# Designing a nanobody against gamma-glutamylcyclotransferase

A binder at this site on gamma-glutamylcyclotransferase from Oppiidae must cover aliphatic and aromatic side chains on strands and helices, while accommodating the charges and backbone groups beside them. Burying hydrophobic surface is generally favorable, but polar groups that lose their water need new partners.

Target sequence: MSANAKQLFYFCFGSNLWSKRMHINVKSAVKYGNGLLKDWTLTFSGLSRLWLGSTANIVPLKDSIVWGTVWTISDSELADLDIQEVGYRRIEINVLVGQEVVKCHTYVQKETYSELFDSGSASNTPSLAYKTVILKGAIEQNLPEDYIQFLKSFKDNGNLNCGPKDLDLTPIP

Starting nanobody: QLQLVESGGGLVQAGGSMRLSCAASRNFFINEMGWHRQAPGKQRELVAKILFGFIKYADSVKGRFTISRDNTKNTVYLQMNSLKVEDTAVYYCAARDQITGEWYWGQGTQVTVSS

Modelled complex:
């Protein structure tokens, strides 16, 4: 173990919840724990050619929460994430892991929060494939059951033949 | 339509305990659930709420009241300990759908704390 190795915390709430997805681009990521982000809420917005639908975003919303997973990653792996997260900007946030407050990097879409929040139309839906990768991750990470039900309750656009080629995106029965 | 029915209120001596229940007409996995109260001549105020395991209490009840939910029974509870006369109020169960933003309210149950 190098004494000069710098480990960073990355909070994810979307496809990188699933370790198989996370490790496509960040092979050395290690789970630190599940995290609670206070005063933010999960939404879907934008349009991804890879996923054929909207992708996960978080926007500020007092008294709401987002569950996710905190990974430990290196400085060089953070640069790899920046490349993967096309259309997102990186920010720092405080995430509760158990009772510990952990400063984490995370990604939000570059669009304005007010536009994303006000655009809650049916056209802002994830693909079935994208919803599936999020659900597989949430289940794998043992996020709270009522949060998993919340994720399931989002409408999707039915698109399934999309996403990274090396993932099994068969919908969960 | 989600319907909420409170029970468990009544008269209790100061220093005593009481448990309120709120039965929901259907599953509420995705709802924020909470308890609010309104004392005579006062505005309705948040007492406690729970969302996806995250809990928030009003400062006046911290350490004395505990909110919990049982999704298998479609029920949310408020355990009230070390009750004070100032806790006398009508207590309302409330739910907020996290996708639609719709609010649902129960009819209320009276809690009276005597000295």
């Amino acid at each position: 173990m190098s004494a000069n190795a710098k480990q960073l915390f990355y909070f994810c709430f979307g496809s990188n919840l699933w370790s198989k997805r996370m490790h496509i681009n960040v092979k050395s990521a290690v789970k630190y724990g599940n995290g609670l982000l206070k005063d933010w809420t999960l939404t879907f917005s934008g349009l991804s050619r890879l996923w054929l639908g909207s992708t996960a975003n978080i926007v500020p919303l007092k008294d709401s929460i987002v569950w996710g997973t905190v990974w430990t990653i290196s400085d060089s792996e953070l640069a790899d994430l920046d490349i993967q997260e096309v259309g997102y900007r990186r920010i720092e946030i405080n995430v509760l892991v158990g009772q510990e407050v952990v400063k984490c990097h995370t990604y939000v879409q570059k669009e304005t929060y007010s536009e994303l929040f006000d655009s809650g139309s049916a056209s802002n839906t994830p693909s079935l494939a994208y919803k599936t990768v999020i659900l597989k991750g949430a289940i794998e990470q043992n996020l709270p059951e009522d949060y998993i039900q919340f994720l399931k309750s989002f409408k999707d656009n039915g698109n399934l033949n999309c996403g990274p080629k090396d993932l099994d995106l068969t919908p969960i029965p | 339509q989600l319907q909420l029915v409170e029970s468990g209120g009544g008269l209790v001596q100061a220093g005593g305990s009481m448990r309120l229940s709120c039965a929901a007409s259907r599953n509420f996995f995705i709802n924020e659930m909470g308890w609010h109260r309104q004392a005579p001549g006062k505005q309705r105020e948040l007492v406690a709420k729970i969302l996806f395991g995250f809990i928030k209490y009003a400062d006046s009840v911290k350490g004395r009241f505990t909110i919990s939910r049982d999704n298998t029974k479609n029920t949310v509870y408020l355990q009230m300990n070390s009750l004070k006369v100032e806790d006398t109020a009508v207590y309302y169960c409330a739910a907020r759908d996290q996708i639609t933003g719709e609010w649902y309210w129960g009819q209320g149950t009276q809690v009276t704390v005597s000295s």

All structures and all shifts in binding described here come from computation, and none has been checked by experiment. Numbering runs sequentially along each chain, not by an antibody scheme. Residues belong to the binder unless marked as the target's.

At the start, L51, F52 and F54 of CDR2 surround target I65, while K49 and K56 form salt bridges with target D63. CDR1 and CDR3 meet the helix carrying target F150. Each mutant is made from the best design so far and compared with it.

1. What do I30L, L51V and D97N do together? Predicted affinity falls. Beforehand, I30 touches target F150, L51 touches target I65, and D97 has no steady partner. The mutant cannot be placed reliably, so the loss cannot be traced to one mutation.

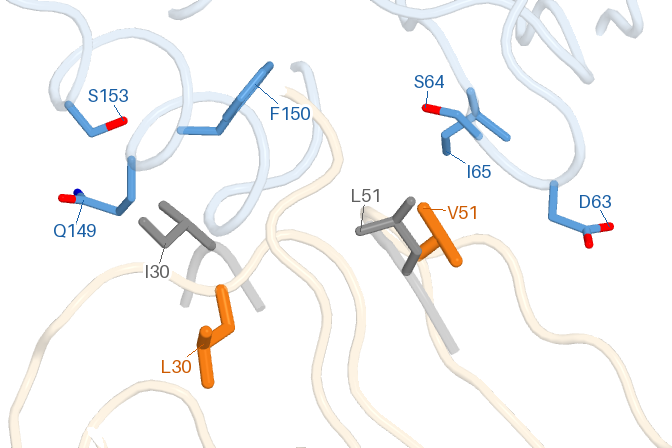
L51V and I30L near target D63, I65 and F150, with old side chains gray, new ones orange and target residues blue. The close-ups each come from a single predicted structure, whose polar contacts are dashed; the text follows the consensus of the predictions, so the two can differ.

2. How does N31D fare in CDR1? Predicted affinity falls sharply. N31 makes no lasting target contact and the mutant's pose is uncertain, so contacts do not explain the cost of the added negative charge.

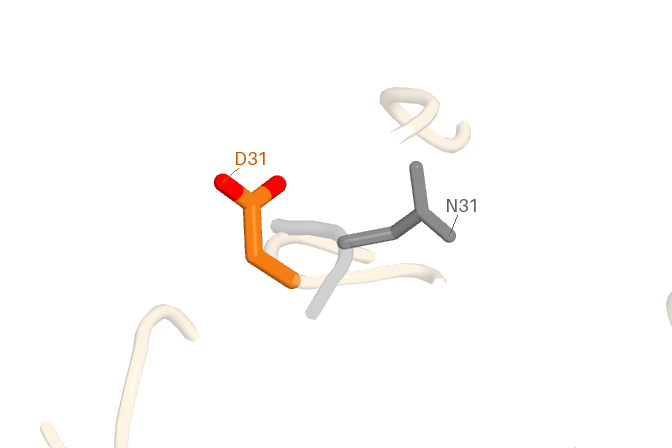
N31D, with the mutant laid onto the earlier pose.

3. What if N31D comes with G101R? Predicted affinity rises, and both mutations are carried forward. In CDR3, where glycine had no steady contact, R101 lies against target L61 and hydrogen-bonds to the backbone of target K62. Arginine plausibly suits this loop by offering both a hydrocarbon stem and a hydrogen-bonding tip. Since D31 still has no partner and is harmful alone, G101R appears responsible. The pose also shifts: R96 bonds to the backbone of target D63, while F29, F52 and I99 lose side-chain contact with target Q149, D146 and F150, respectively.

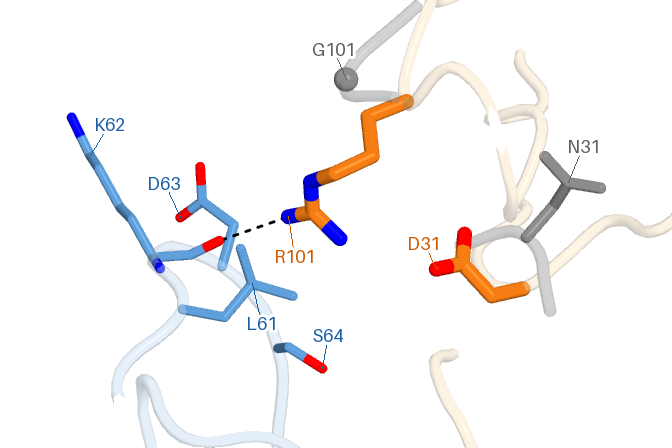
G101R and N31D with target L61, K62, D63 and S64.

4. What does L51V do by itself? It brings a large fall in predicted affinity. L51 rests against target S64 and I65. The shorter valine may reach them less well, though the mutant has no dependable pose to show this.

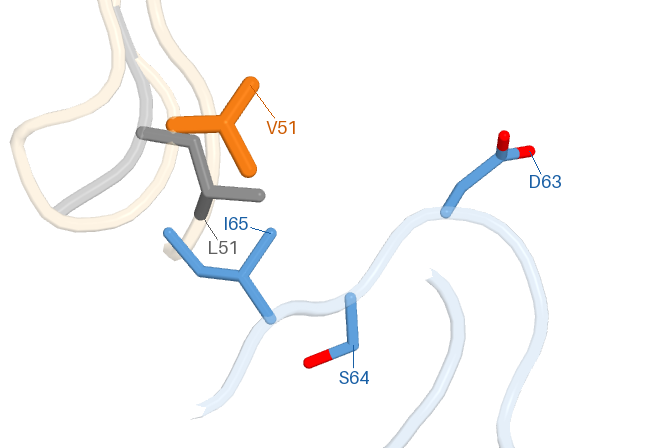
L51V laid onto the earlier pose beside target D63, S64 and I65.

5. How do E32V, L51I and R101L compare? Predicted affinity falls steeply. V32 grazes target D63 as glutamate did, and I51 keeps target S64 and I65. L101 still meets target L61, but its side chain cannot bond to the target K62 backbone. That loss may matter, yet R96 picks up a bond there and K49 gains a salt bridge to target D63, so the contacts explain little.

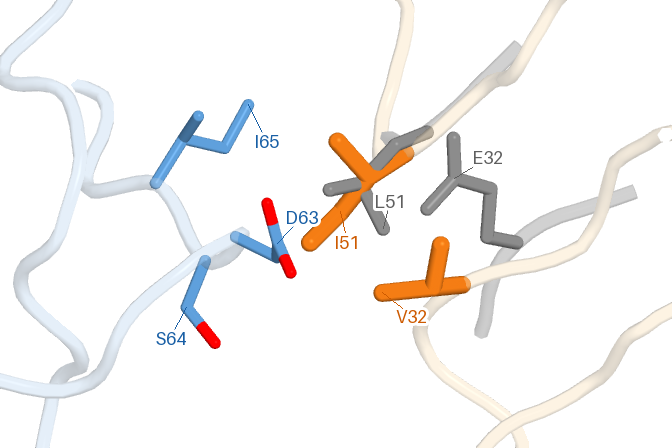
L51I and E32V near target D63, S64 and I65.

6. What follows from F52G with R101Y? Predicted affinity drops a long way, and no trustworthy pose emerges. Glycine removes the ring that sat against target I65, Y147 and F150, a likely cost. Tyrosine simultaneously replaces the arginine at target L61 and K62, so the effects cannot be separated.

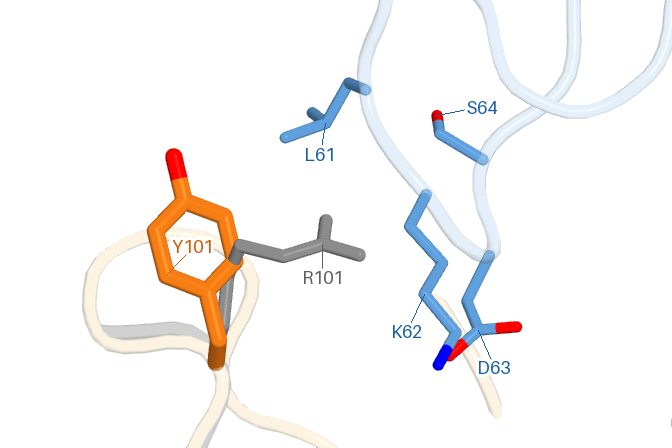
R101Y laid onto the earlier pose beside target L61, K62, D63 and S64.

7. What about L51H, G53L and R101S? The fall in predicted affinity is large. The binder sits differently: position 51 moves from target S64 and I65 to target F117, and position 101 moves to target K155. Position 53 loses its backbone hydrogen bond to target D146. The earlier fit may not accommodate these side chains together.

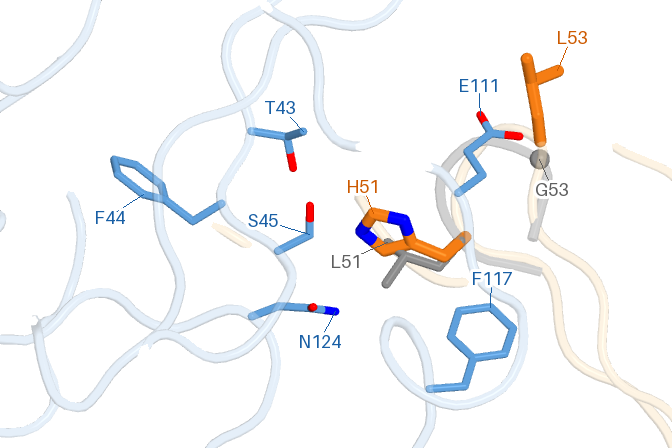
L51H and G53L near target T43, F44, S45 and F117.

8. Where do F52H, G53F and R101K lead? Predicted affinity falls heavily, and the binder's placement is unresolved. Histidine is more polar than the ring that met target I65, Y147 and F150. Phenylalanine may crowd the backbone bond to target D146, and lysine may not reproduce arginine's bond to target K62. Any of these could contribute.

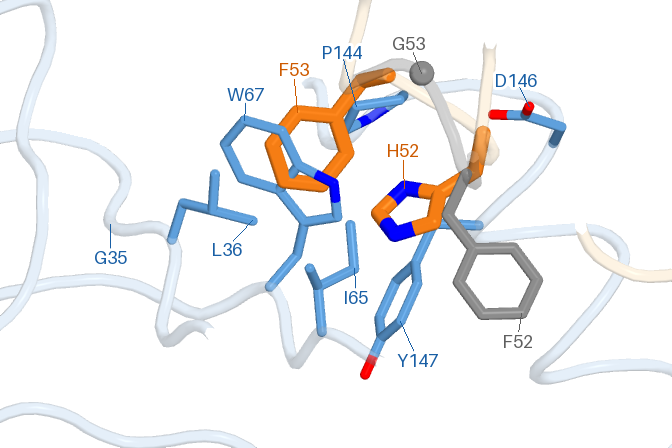
F52H and G53F laid onto the earlier pose near target I65, W67, D146 and Y147.

9. What does F29R change? Predicted affinity rises, and the mutation is kept. Neither side chain contacts the target steadily, so the interface offers no direct explanation. Arginine may simply suit an exposed CDR1 position better than a hydrophobic ring does.

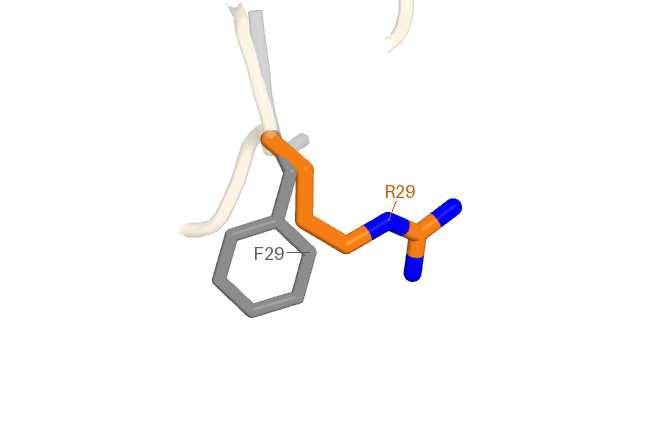
F29R, with no target residue close enough to draw.

10. How does L51V behave with R29 present? Predicted affinity again falls sharply. Leucine's fit against target S64 and I65 gives way to an uncertain pose, suggesting that this setting still needs the longer side chain.

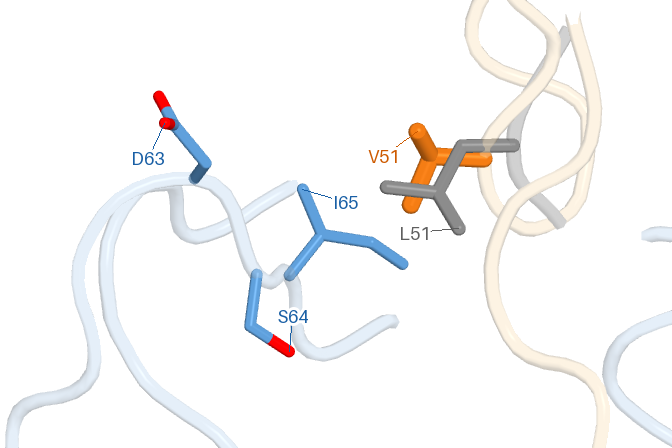
L51V beside target D63, S64 and I65.

11. And if L51V comes with E32I and I99P? Predicted affinity rises, and all three join the best design so far. I32 leans on target D63, where glutamate had no steady contact and may have been repelled by the like charge. V51 retains target S64 and I65. P99, like the isoleucine it replaces, has no regular partner, though it may stiffen CDR3. The pose shifts, bringing R29 against target F150 and F154 and letting D31 hydrogen-bond to target S64, while R96 and R101 lose their respective bonds to the backbone of target D63 and K62. Valine is thus tolerated in this company, but no single mutation can take the credit.

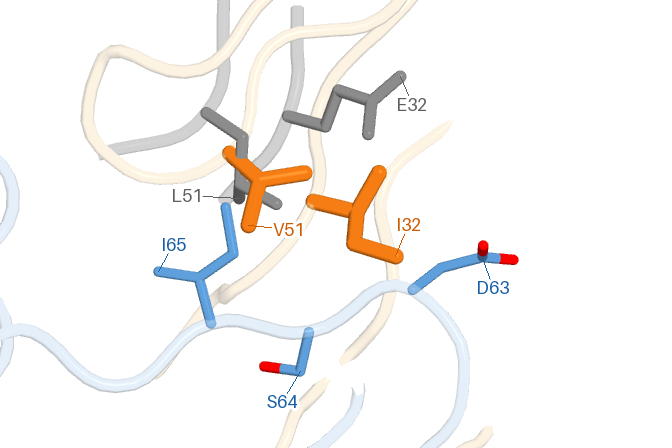
L51V and E32I beside target D63, S64 and I65.

12. What does the reversal R29F do? It lowers predicted affinity greatly. Arginine spans target F150, S153 and F154, whereas phenylalanine meets target Q149 and F150. D31 and V51 lose target S64, and R96 gains a bond to it but leaves target L61. Arginine's reach toward the helix end probably helps hold the wider arrangement.

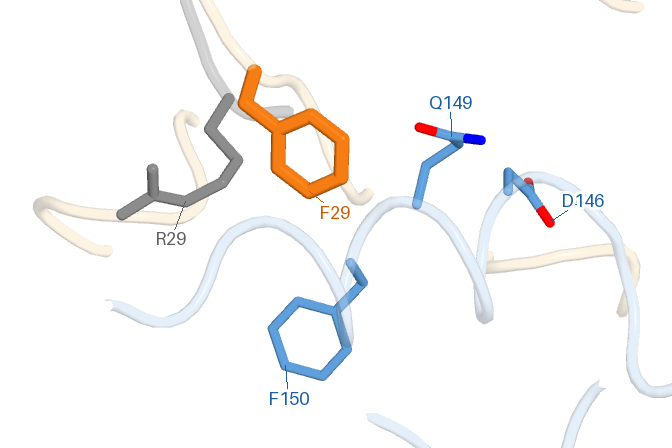
R29F near target D146, Q149 and F150.

13. How do R29N, D97N and R101Y perform? Predicted affinity falls far. The short N29 loses arginine's contacts, position 97 remains unengaged, and Y101 keeps target L61. Hydrogen bonds from D31 to target S64 and from the F52 backbone to target D146 also disappear. Losing R29 is a plausible cause, though it is not isolated.

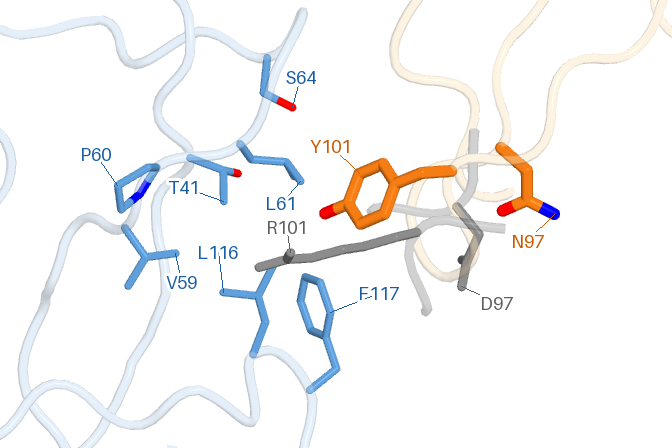
R101Y and D97N near target T41, V59, P60 and L61.

14. What happens when I30N accompanies R101Y? A steep fall in predicted affinity follows. N30 gives up isoleucine's faint contact with target F150, while Y101 stays against target L61. The unchanged R29 loses target F150 and F154, and F52 loses its backbone bond to target D146. I30 may help position its neighbor, but the tyrosine could also be responsible.

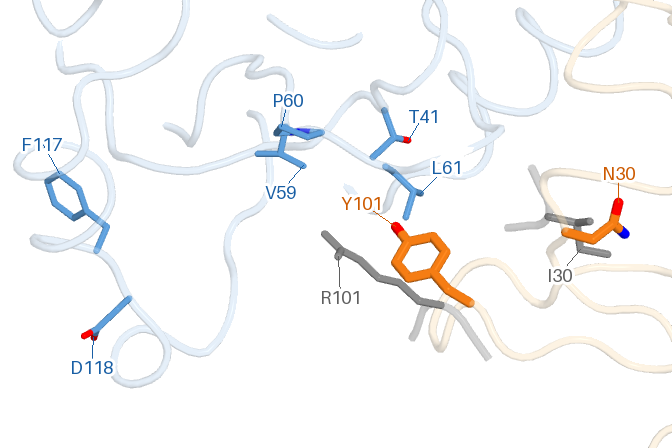
R101Y and I30N with target T41, V59, L61 and F117.

15. What comes of pairing R29N with I30L? Predicted affinity is much lower, and the pose is in doubt. Both original residues face target F150, with I30 only brushing it. Asparagine probably cannot match arginine's reach, although leucine's share is unknown.

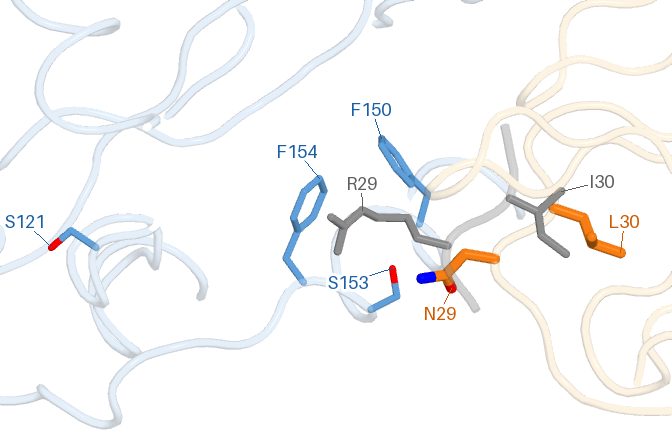
R29N and I30L near target F150, S153 and F154.

16. What is the effect of V51I, F54L and R96L? Predicted affinity falls substantially, leaving no reliable model of the complex. Previously, V51 meets target S64 and I65, F54 covers target L36, K38 and I65, and R96 engages target L61 and K62. Leucine offers neither a flat ring nor a side-chain hydrogen bond, so several contacts may suffer at once.

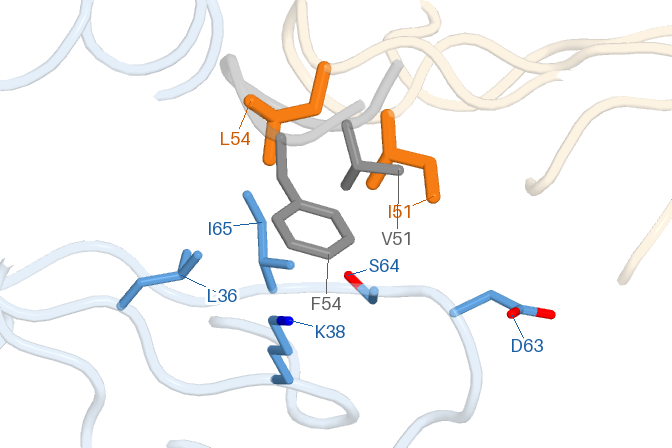
V51I and F54L near target L36, K38, S64 and I65.

17. How does the binder respond to F52Q and Q98S? Its predicted affinity falls sharply, and its position is unclear. Q52 puts a polar amide where a ring met target I65, Y147 and F150. Serine is probably too short to replace Q98, which touches target F150 and hydrogen-bonds to target T41 and the target L42 backbone.

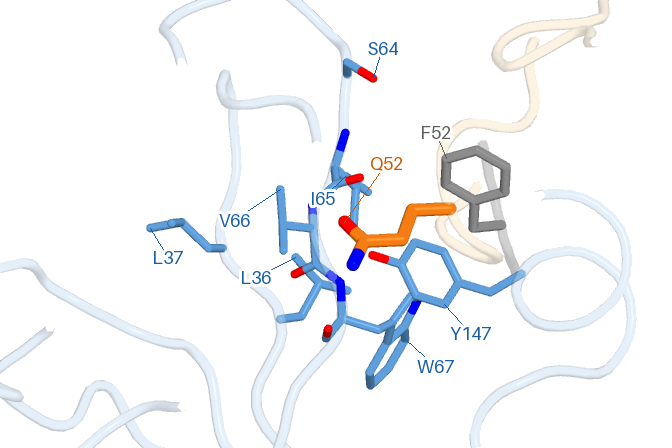
F52Q laid onto the earlier pose near target L36, I65, W67 and Y147.

The best design overall is mutant 11, which carries F29R, N31D, E32I, L51V, I99P and G101R. Its modelled interface is confident, and its predicted affinity is far above that of the start.

Final sequence: QLQLVESGGGLVQAGGSMRLSCAASRNFRIDIMGWHRQAPGKQRELVAKIVFGFIKYADSVKGRFTISRDNTKNTVYLQMNSLKVEDTAVYYCAARDQPTREWYWGQGTQVTVSS

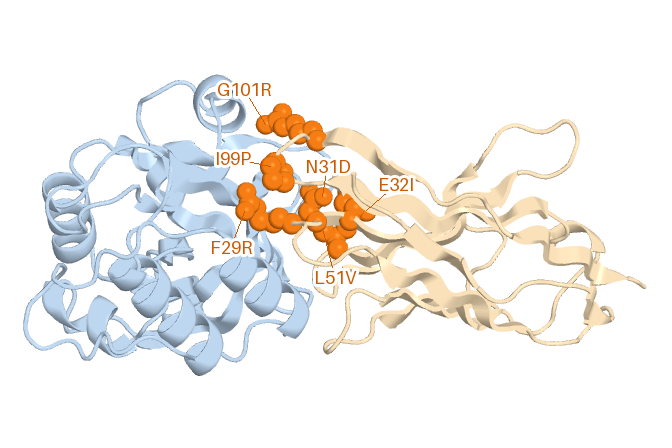
The final complex, with the target pale blue, the binder pale orange and side chains that differ from the start as orange spheres.

What does this target want from a binder? The predictions favor a hydrophobic CDR2 around target I65, with aromatic F52 and F54, an aliphatic residue at 51, and G53 bonding through its backbone to target D146. Along the target loop from L61 to S64, they favor arginines at 96 and 101, a salt bridge from K49, an uncharged I32 and a hydrogen bond from D31. Near target F150, they favor the long polar side chains of R29 and Q98.

The predictions disfavor mutants that remove the CDR2 rings, enlarge G53 or replace these arginines, although most such mutations are tested only in groups. They also depend on context: N31D and L51V each lower predicted affinity alone, yet both belong to the best design.